A lone cysteine, set in a β-strand between glycine-bearing loops, marks the site on this target, a bacterial nucleoside triphosphate pyrophosphatase. The binder is a 125-residue nanobody. Every structure and binding verdict here comes from computation rather than experiment.

Target sequence: MIIGADTIVAIDGKCLGKPKDKEEAASMLQLLSGKTHQVLTGVTIQSENRKETFYEQTEVTFWTLAQNEIDRYIETGEPLDKAGSYGIQGKGALFVQRIDGDYFSVVGLPIAKTVRVLETFGITPF

Starting nanobody: DVQLVESGGGSVQAGGSLRLSCAASGKTDDISIAGWFRQAPGKEREGVAAGFRYFDVTYYADSVKGRFTVSLDNAENTVYLQMNSLKPEDTALYYCAAGDPENWDLLSPEAYDYWGQGTQVTVSS

Predicted structure:
Amino acid sequence: MIIGADTIVAIDGKCLGKPKDKEEAASMLQLLSGKTHQVLTGVTIQSENRKETFYEQTEVTFWTLAQNEIDRYIETGEPLDKAGSYGIQGKGALFVQRIDGDYFSVVGLPIAKTVRVLETFGITPF
Amino acid sequence: DVQLVESGGGSVQAGGSLRLSCAASGKTDDISIAGWFRQAPGKEREGVAAGFRYFDVTYYADSVKGRFTVSLDNAENTVYLQMNSLKPEDTALYYCAAGDPENWDLLSPEAYDYWGQGTQVTVSS
């Protein structure tokens, strides 16, 4: 049994993956500042003879970010391995004004929906 | 690789409608976006509409918002462009495009790896 997930950030016609460097991370955070973006997570569950793929779409709204906030966050190193240059479980949580959708999808795995699909494979959490 | 074949182009009077189709074949597993571009005589190719393959997120050029709708049918590996309220300035060669970019503007040609040969749309007044 294999579970895979992938997350992308979409805003204003742009697809944001992981930043290449600190300058790109700053540009991404400036683009997200004060706006609502989409967090798009796809999940695939695969057994020996069955494959199931499903998707979760969540809206995230940022506070307007001051440049010095962005700079301090980038210096933590946290943005560099995150789509959209932020992590909602870490210090990037402080940028988030609201979420419409699944918080855990923004983390990287919509765990409740994943468990419901796993139940169709005969796997239950409790 | 991926092959894209457009169809549905033609001539129509202003105010009319057309539906373009783009059939994708080949190794499509890694394709995450698809879109439509157009090029009128004497102009640069421009992005018209684009969307994500598995998400309800689409983008449009300002010139076509409210008139055009892009949609993706994953079961048929097909991308559609519904064009309503057509104007003479919509006359162009329309191209289907597909790709899997990480950091790109979805209405920018550079976001796309695969292109169709184009289908002509002509809108007469």

Residues are numbered sequentially along each chain, not by an antibody scheme. The binder's CDR3 runs along target residues G13 to K18, while its CDR2 covers neighboring strands that include target L40 and Y55. Each round mutates the parent, meaning the best design so far, and is compared with it.

## Round 1: E102->R

Binder E102, in CDR3, only grazes target C15 through K18. With E102->R installed, the nanobody is predicted to be an inferior binder, so the parent stays. The variant has no reliable pose. A positive charge may be unwelcome near target K18.

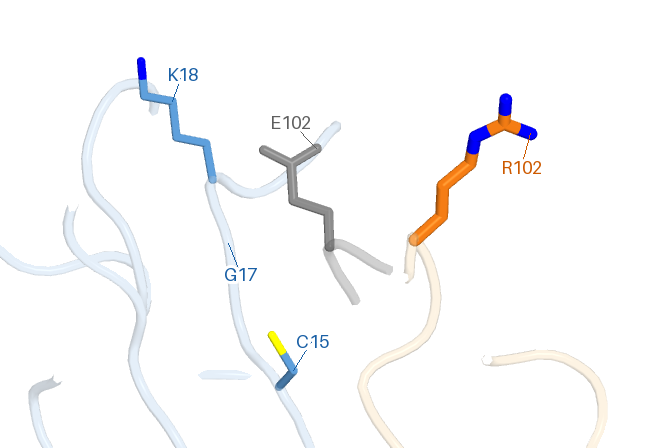
E102->R laid onto the parent's pose near target C15, G17 and K18, with the old side chain gray, the new one orange and target residues blue. Here and below, any dashes link polar atoms that lie close in one sampled model; the text counts only contacts that most of the models share.

## Round 2: N103->Q

Next along CDR3, N103 hydrogen-bonds to the backbone of target G17 and K18. For N103->Q, the computed verdict is unfavorable, and the mutation is dropped. No trustworthy pose emerges. Glutamine keeps the amide but adds a methylene, which may carry it past its backbone partners.

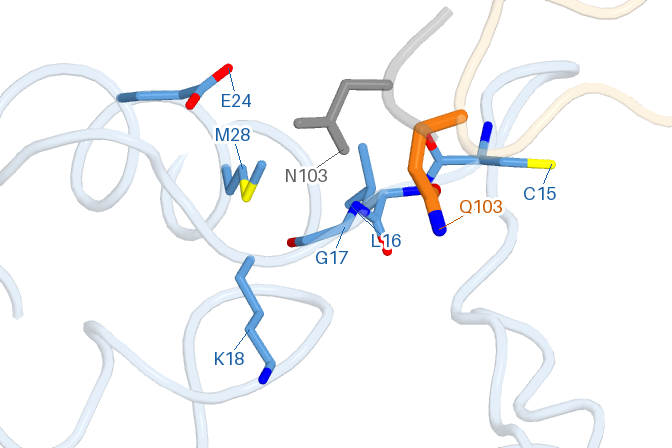
N103->Q beside target C15, G17 and K18.

## Round 3: L106->A

Binder L106, also in CDR3, makes a backbone-to-backbone hydrogen bond with target G13 and rests against G13, K14 and C15. Introduce L106->A and you get a predicted decline in binding, so leucine stays. The binder's placement becomes uncertain, perhaps because a methyl group covers too little of this surface.

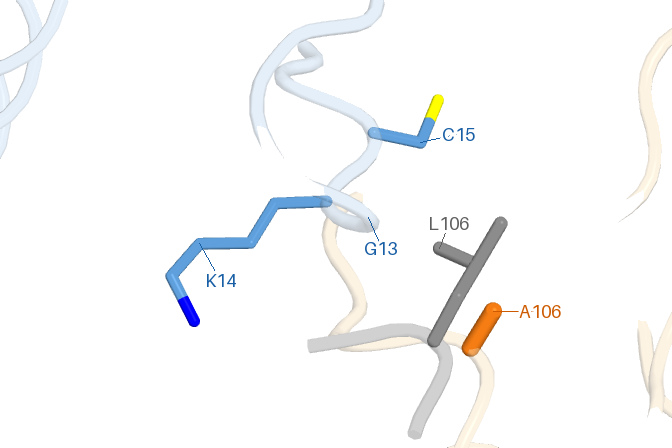
L106->A beside target G13, K14 and C15.

## Round 4: Y54->H

In CDR2, binder Y54 lies against target Y55. The prediction for Y54->H is an improvement, and this variant becomes the parent. Histidine keeps the packing and adds a hydrogen bond to target Y55. Its smaller ring probably puts a nitrogen where the target tyrosine can use it.

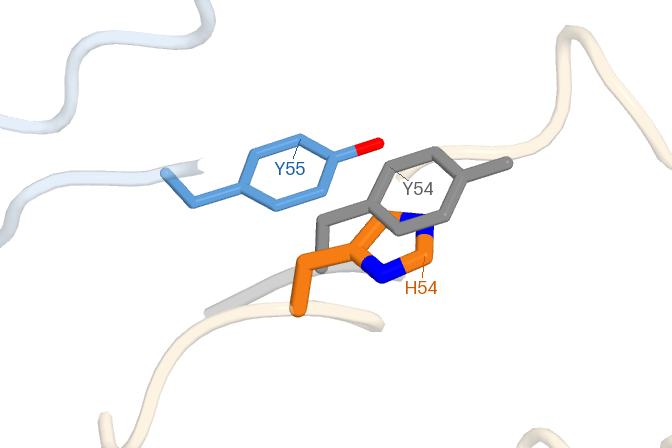
Y54->H beside target Y55.

## Round 5: D105->I

Binder D105, in CDR3, forms a salt bridge with target K14. When it comes to D105->I, modelled binding gets much worse, and aspartate is retained. The variant cannot be placed with confidence. Isoleucine has no charge to offer the lysine, so losing the ion pair is the likely cause.

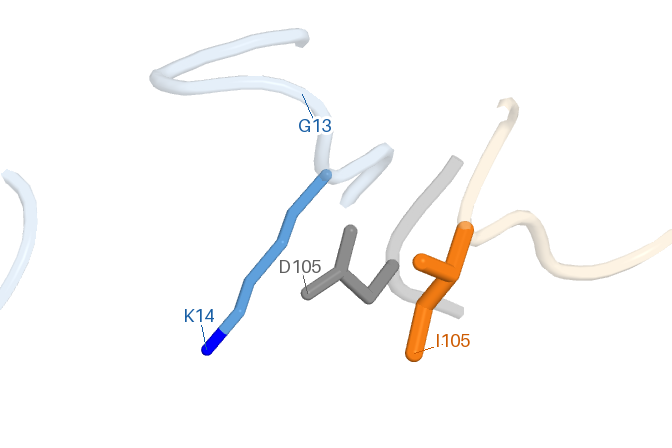
D105->I beside target G13 and K14.

## Round 6: N103->V

In the current parent, binder N103 touches target G17 and hydrogen-bonds to its backbone. Computed against that parent, N103->V is negative for binding and is set aside.

Valine merely brushes target C15. Binder E102 also loses a backbone hydrogen bond with target G17, and binder L106 leaves target K14, although binder V57 gains contact with target Q57. A side chain that cannot hydrogen-bond seems to loosen this stretch of CDR3.

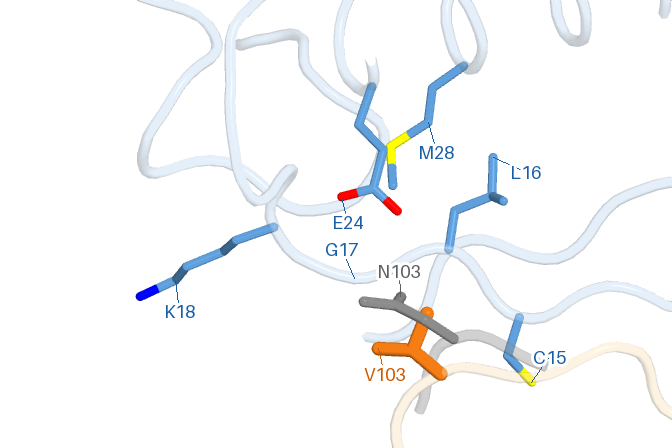
N103->V beside target C15, G17 and K18.

## Round 7: L106->F

Binder L106 sits over target G13, K14 and C15, its backbone bonded to G13. With L106->F installed, the nanobody is expected to be a far inferior binder, and the parent is unchanged. There is no dependable pose to inspect. A rigid ring may be too bulky where the two backbones run so close.

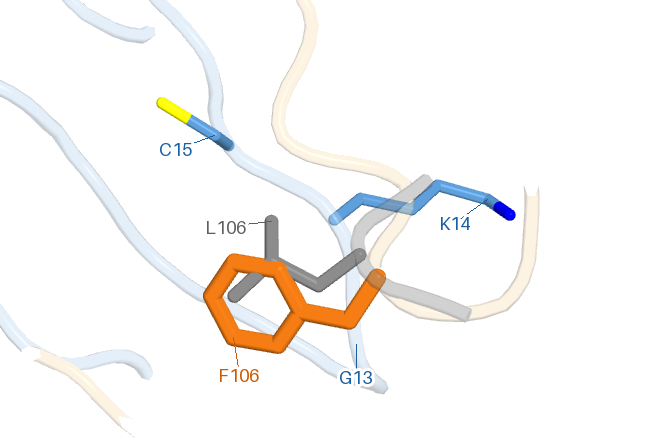
L106->F laid onto the parent's pose near target G13, K14 and C15.

## Round 8: L106->M

The same binder leucine, covering target G13 to C15, now becomes methionine. For L106->M, the predicted verdict is favorable, and the mutation is carried forward.

Methionine keeps the backbone bond to target G13 and the packing on G13 and C15, but no longer lies against K14. With no contact gained, fit is the likely explanation: a flexible, unbranched chain may settle where alanine is too small and phenylalanine too stiff.

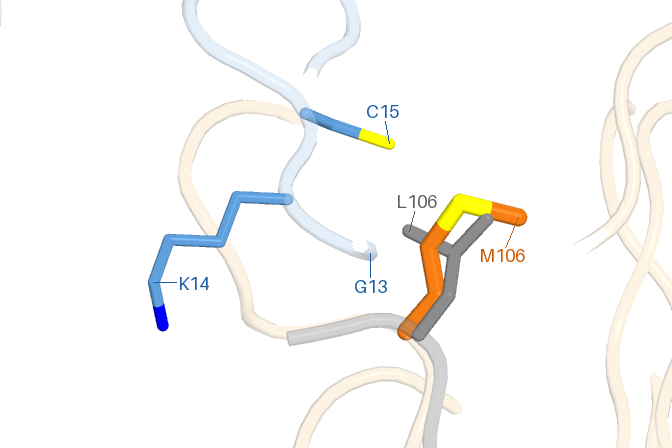
L106->M beside target G13, K14 and C15.

## Round 9: W104->V

Binder W104, in CDR3, meets the target through a backbone-to-backbone hydrogen bond with C15. Introduce W104->V and you get a computed improvement in binding, giving a new parent. The contact is unchanged, so it does not explain the gain. Valine favors extended backbones and may help the loop lie along the target strand.

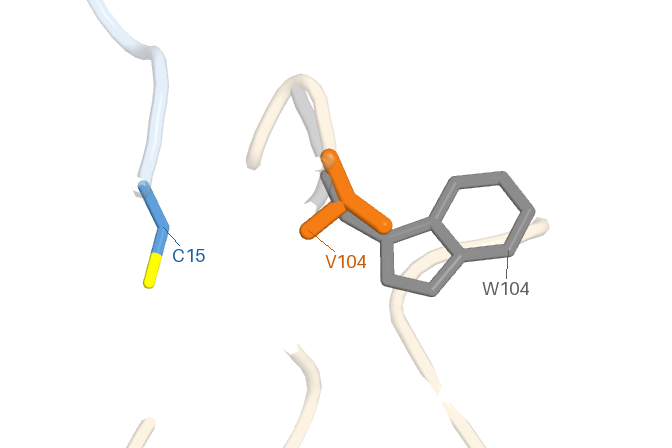
W104->V beside target C15.

## Round 10: F55->L

Binder F55, in CDR2, spreads across target L40, T41, Y55, E56 and Q57. The prediction for F55->L is a large setback, so phenylalanine stays.

Leucine holds target L40 and Q57 and picks up Q38, but gives up T41, Y55 and E56. Binder F52 trades target L40 for I8, and binder Y59 loses a hydrogen bond to the backbone of target I11. Leucine is hydrophobic too, but apparently cannot span these strands as a flat ring does.

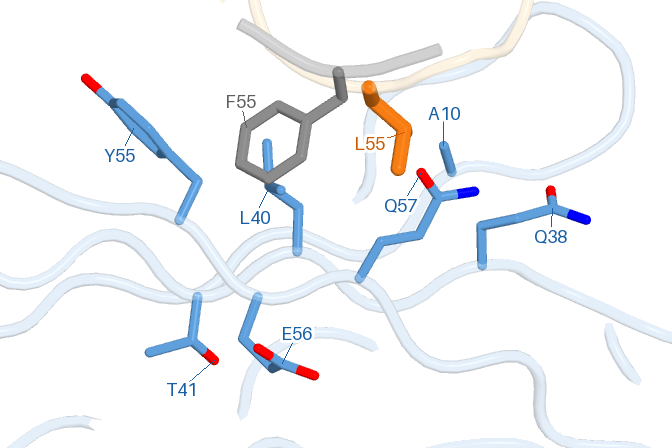
F55->L among target Q38, L40, T41, Y55, E56 and Q57.

## Round 11: V104->F

Binder V104 pairs its backbone with that of target C15. With V104->F, modelled binding gets worse, and valine remains. Phenylalanine keeps the hydrogen bond and even adds packing on C15, so an extra contact need not mean a better design. Valine has now outranked both aromatics, suggesting that compactness or backbone preference matters more here.

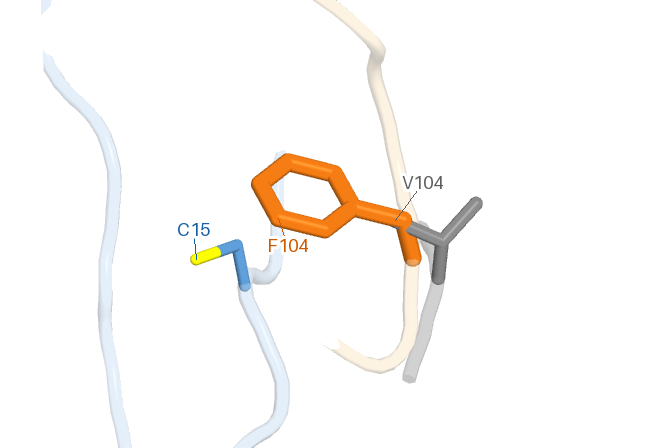
V104->F beside target C15.

## Round 12: V57->Y

Binder V57, in CDR2, rests on target Q38. Computed against the parent, V57->Y is positive for binding and is adopted.

Tyrosine keeps target Q38, reaches A10, and hydrogen-bonds to the backbone of D12 and G13. Binder F52 gains contact with target I8, while binder Y59 loses its packing and hydrogen bond with target I11. The long ring and its hydroxyl probably pay for that loss by linking the target's strands to its loop.

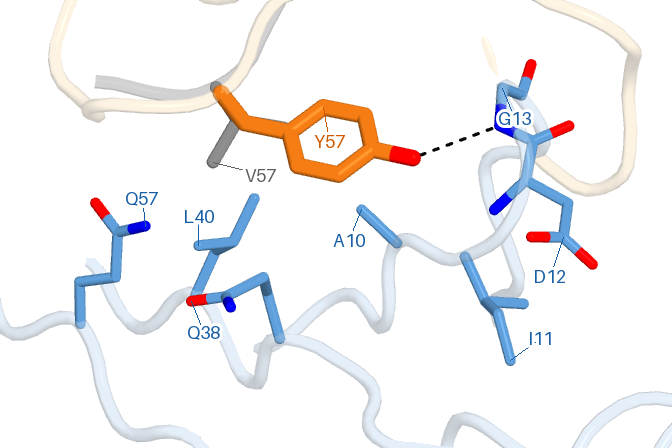
V57->Y among target A10, D12, G13 and Q38.

## Round 13: F55->L with Y57 in place

In the new parent, binder F55 still covers target L40, T41 and Y55 through Q57. With F55->L installed, the nanobody is predicted to be an inferior binder, though by less than before, and the parent stands.

Leucine again contacts target Q38, L40 and Q57. Binder F52 loses target L40, and binder Y57 loses target Q38. The new tyrosine may cushion the change without replacing the missing ring.

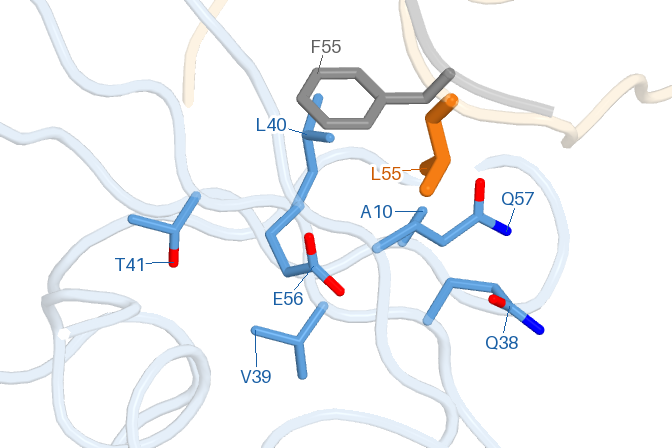
F55->L among target Q38, L40, T41, E56 and Q57.

## Round 14: F55->T

This mutation puts a small polar residue in place of the binder ring lying between target L40 and Q57. For F55->T, the computed verdict is strongly unfavorable, and it is discarded.

Threonine reaches only target L40 and Y55. Hydrogen bonds disappear between binder H54 and target Y55, and between binder Y57 and target D12. The ring thus seems to position its CDR2 neighbors as well.

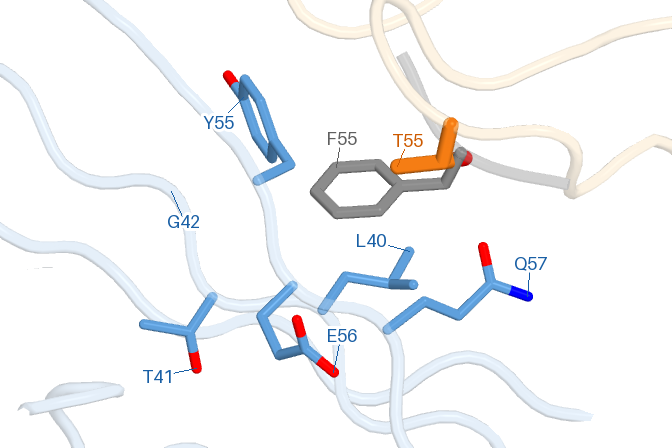
F55->T among target L40, T41, Y55, E56 and Q57.

## Round 15: N103->G

Binder N103 now pairs backbones with target C15, hydrogen-bonds to the backbone of G17 and K18, and touches G17. Introduce N103->G and you get a predicted decline in binding, so asparagine stays.

Only the backbone bond to target C15 survives, and binder F52 loses target I8 and A10. Together with the glutamine and valine results, this suggests the target loop needs an amide at asparagine's reach.

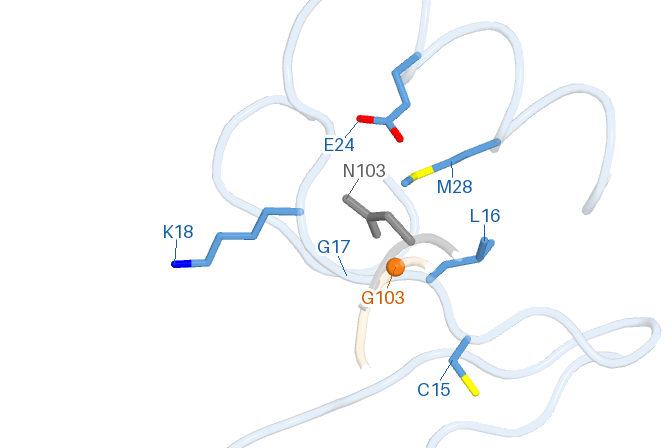
N103->G beside target C15, G17 and K18.

## Round 16: Y59->T

Binder Y59, in CDR2, leans on target D12 and G13. The prediction for Y59->T is a roughly neutral change, and the parent is kept. Threonine touches G13 alone. The ring's contact with D12 seems to add little, perhaps because binder Y57 already holds that loop.

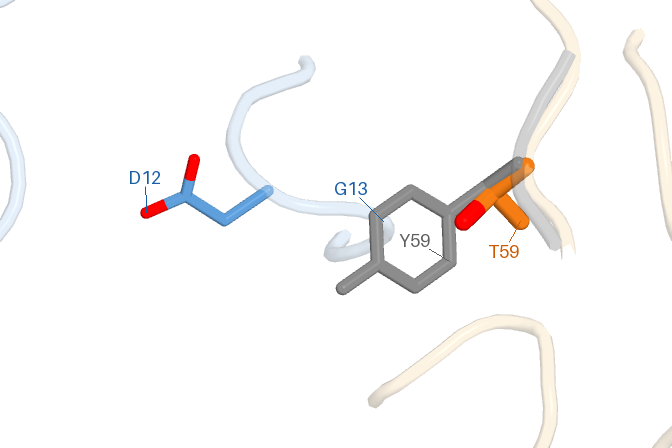
Y59->T beside target D12 and G13.

## Round 17: F55->D

Here a carboxylate replaces binder F55 on target L40, T41, Y55, E56 and Q57. With F55->D, modelled binding gets much worse, and the mutation is rejected.

Aspartate touches only target L40 and Q57. Binder H54, D56 and Y57 lose their hydrogen bonds to target Y55, Q57 and D12, respectively. Beyond the loss of the ring, a negative charge probably sits poorly against target L40 and near E56.

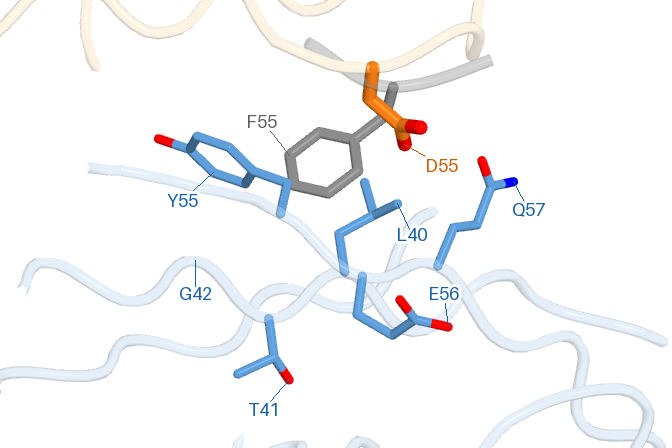
F55->D among target L40, T41, Y55, E56 and Q57.

## The resulting design

The best design is the parent from round 12, carrying Y54->H + V57->Y + W104->V + L106->M. It is predicted to bind far better than the starting nanobody, with a confidently modelled interface.

Final sequence: DVQLVESGGGSVQAGGSLRLSCAASGKTDDISIAGWFRQAPGKEREGVAAGFRHFDYTYYADSVKGRFTVSLDNAENTVYLQMNSLKPEDTALYYCAAGDPENVDMLSPEAYDYWGQGTQVTVSS

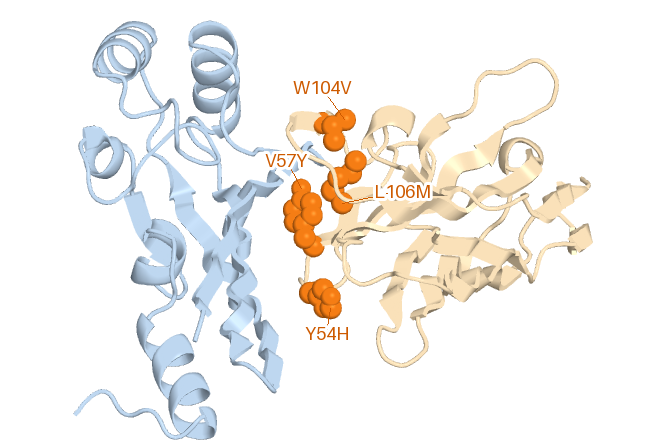
The final complex, with the target pale blue, the binder pale orange and the side chains that differ from the start shown as orange spheres.

## What this target wants

In CDR2, the predictions favor rings. Binder F55 spans the patch around target L40, Y55 and Q57, with H54 hydrogen-bonding to target Y55 and Y57 reaching the backbone of target D12 and G13. Binder F52 and D56 also make contacts but go untested, while position 59 tolerates threonine.

In CDR3, they favor close pairing with the target backbone from G13 to K18. That means asparagine at binder position 103, compact valine at 104, aspartate at 105 for target K14, and flexible methionine at 106.

The same predictions argue against smaller or charged replacements at binder position 55, arginine at 102, and lengthening or removing the amide at 103. They also disfavor aromatics at 104 or 106, alanine at 106, and trading the salt bridge at 105 for a hydrophobic side chain.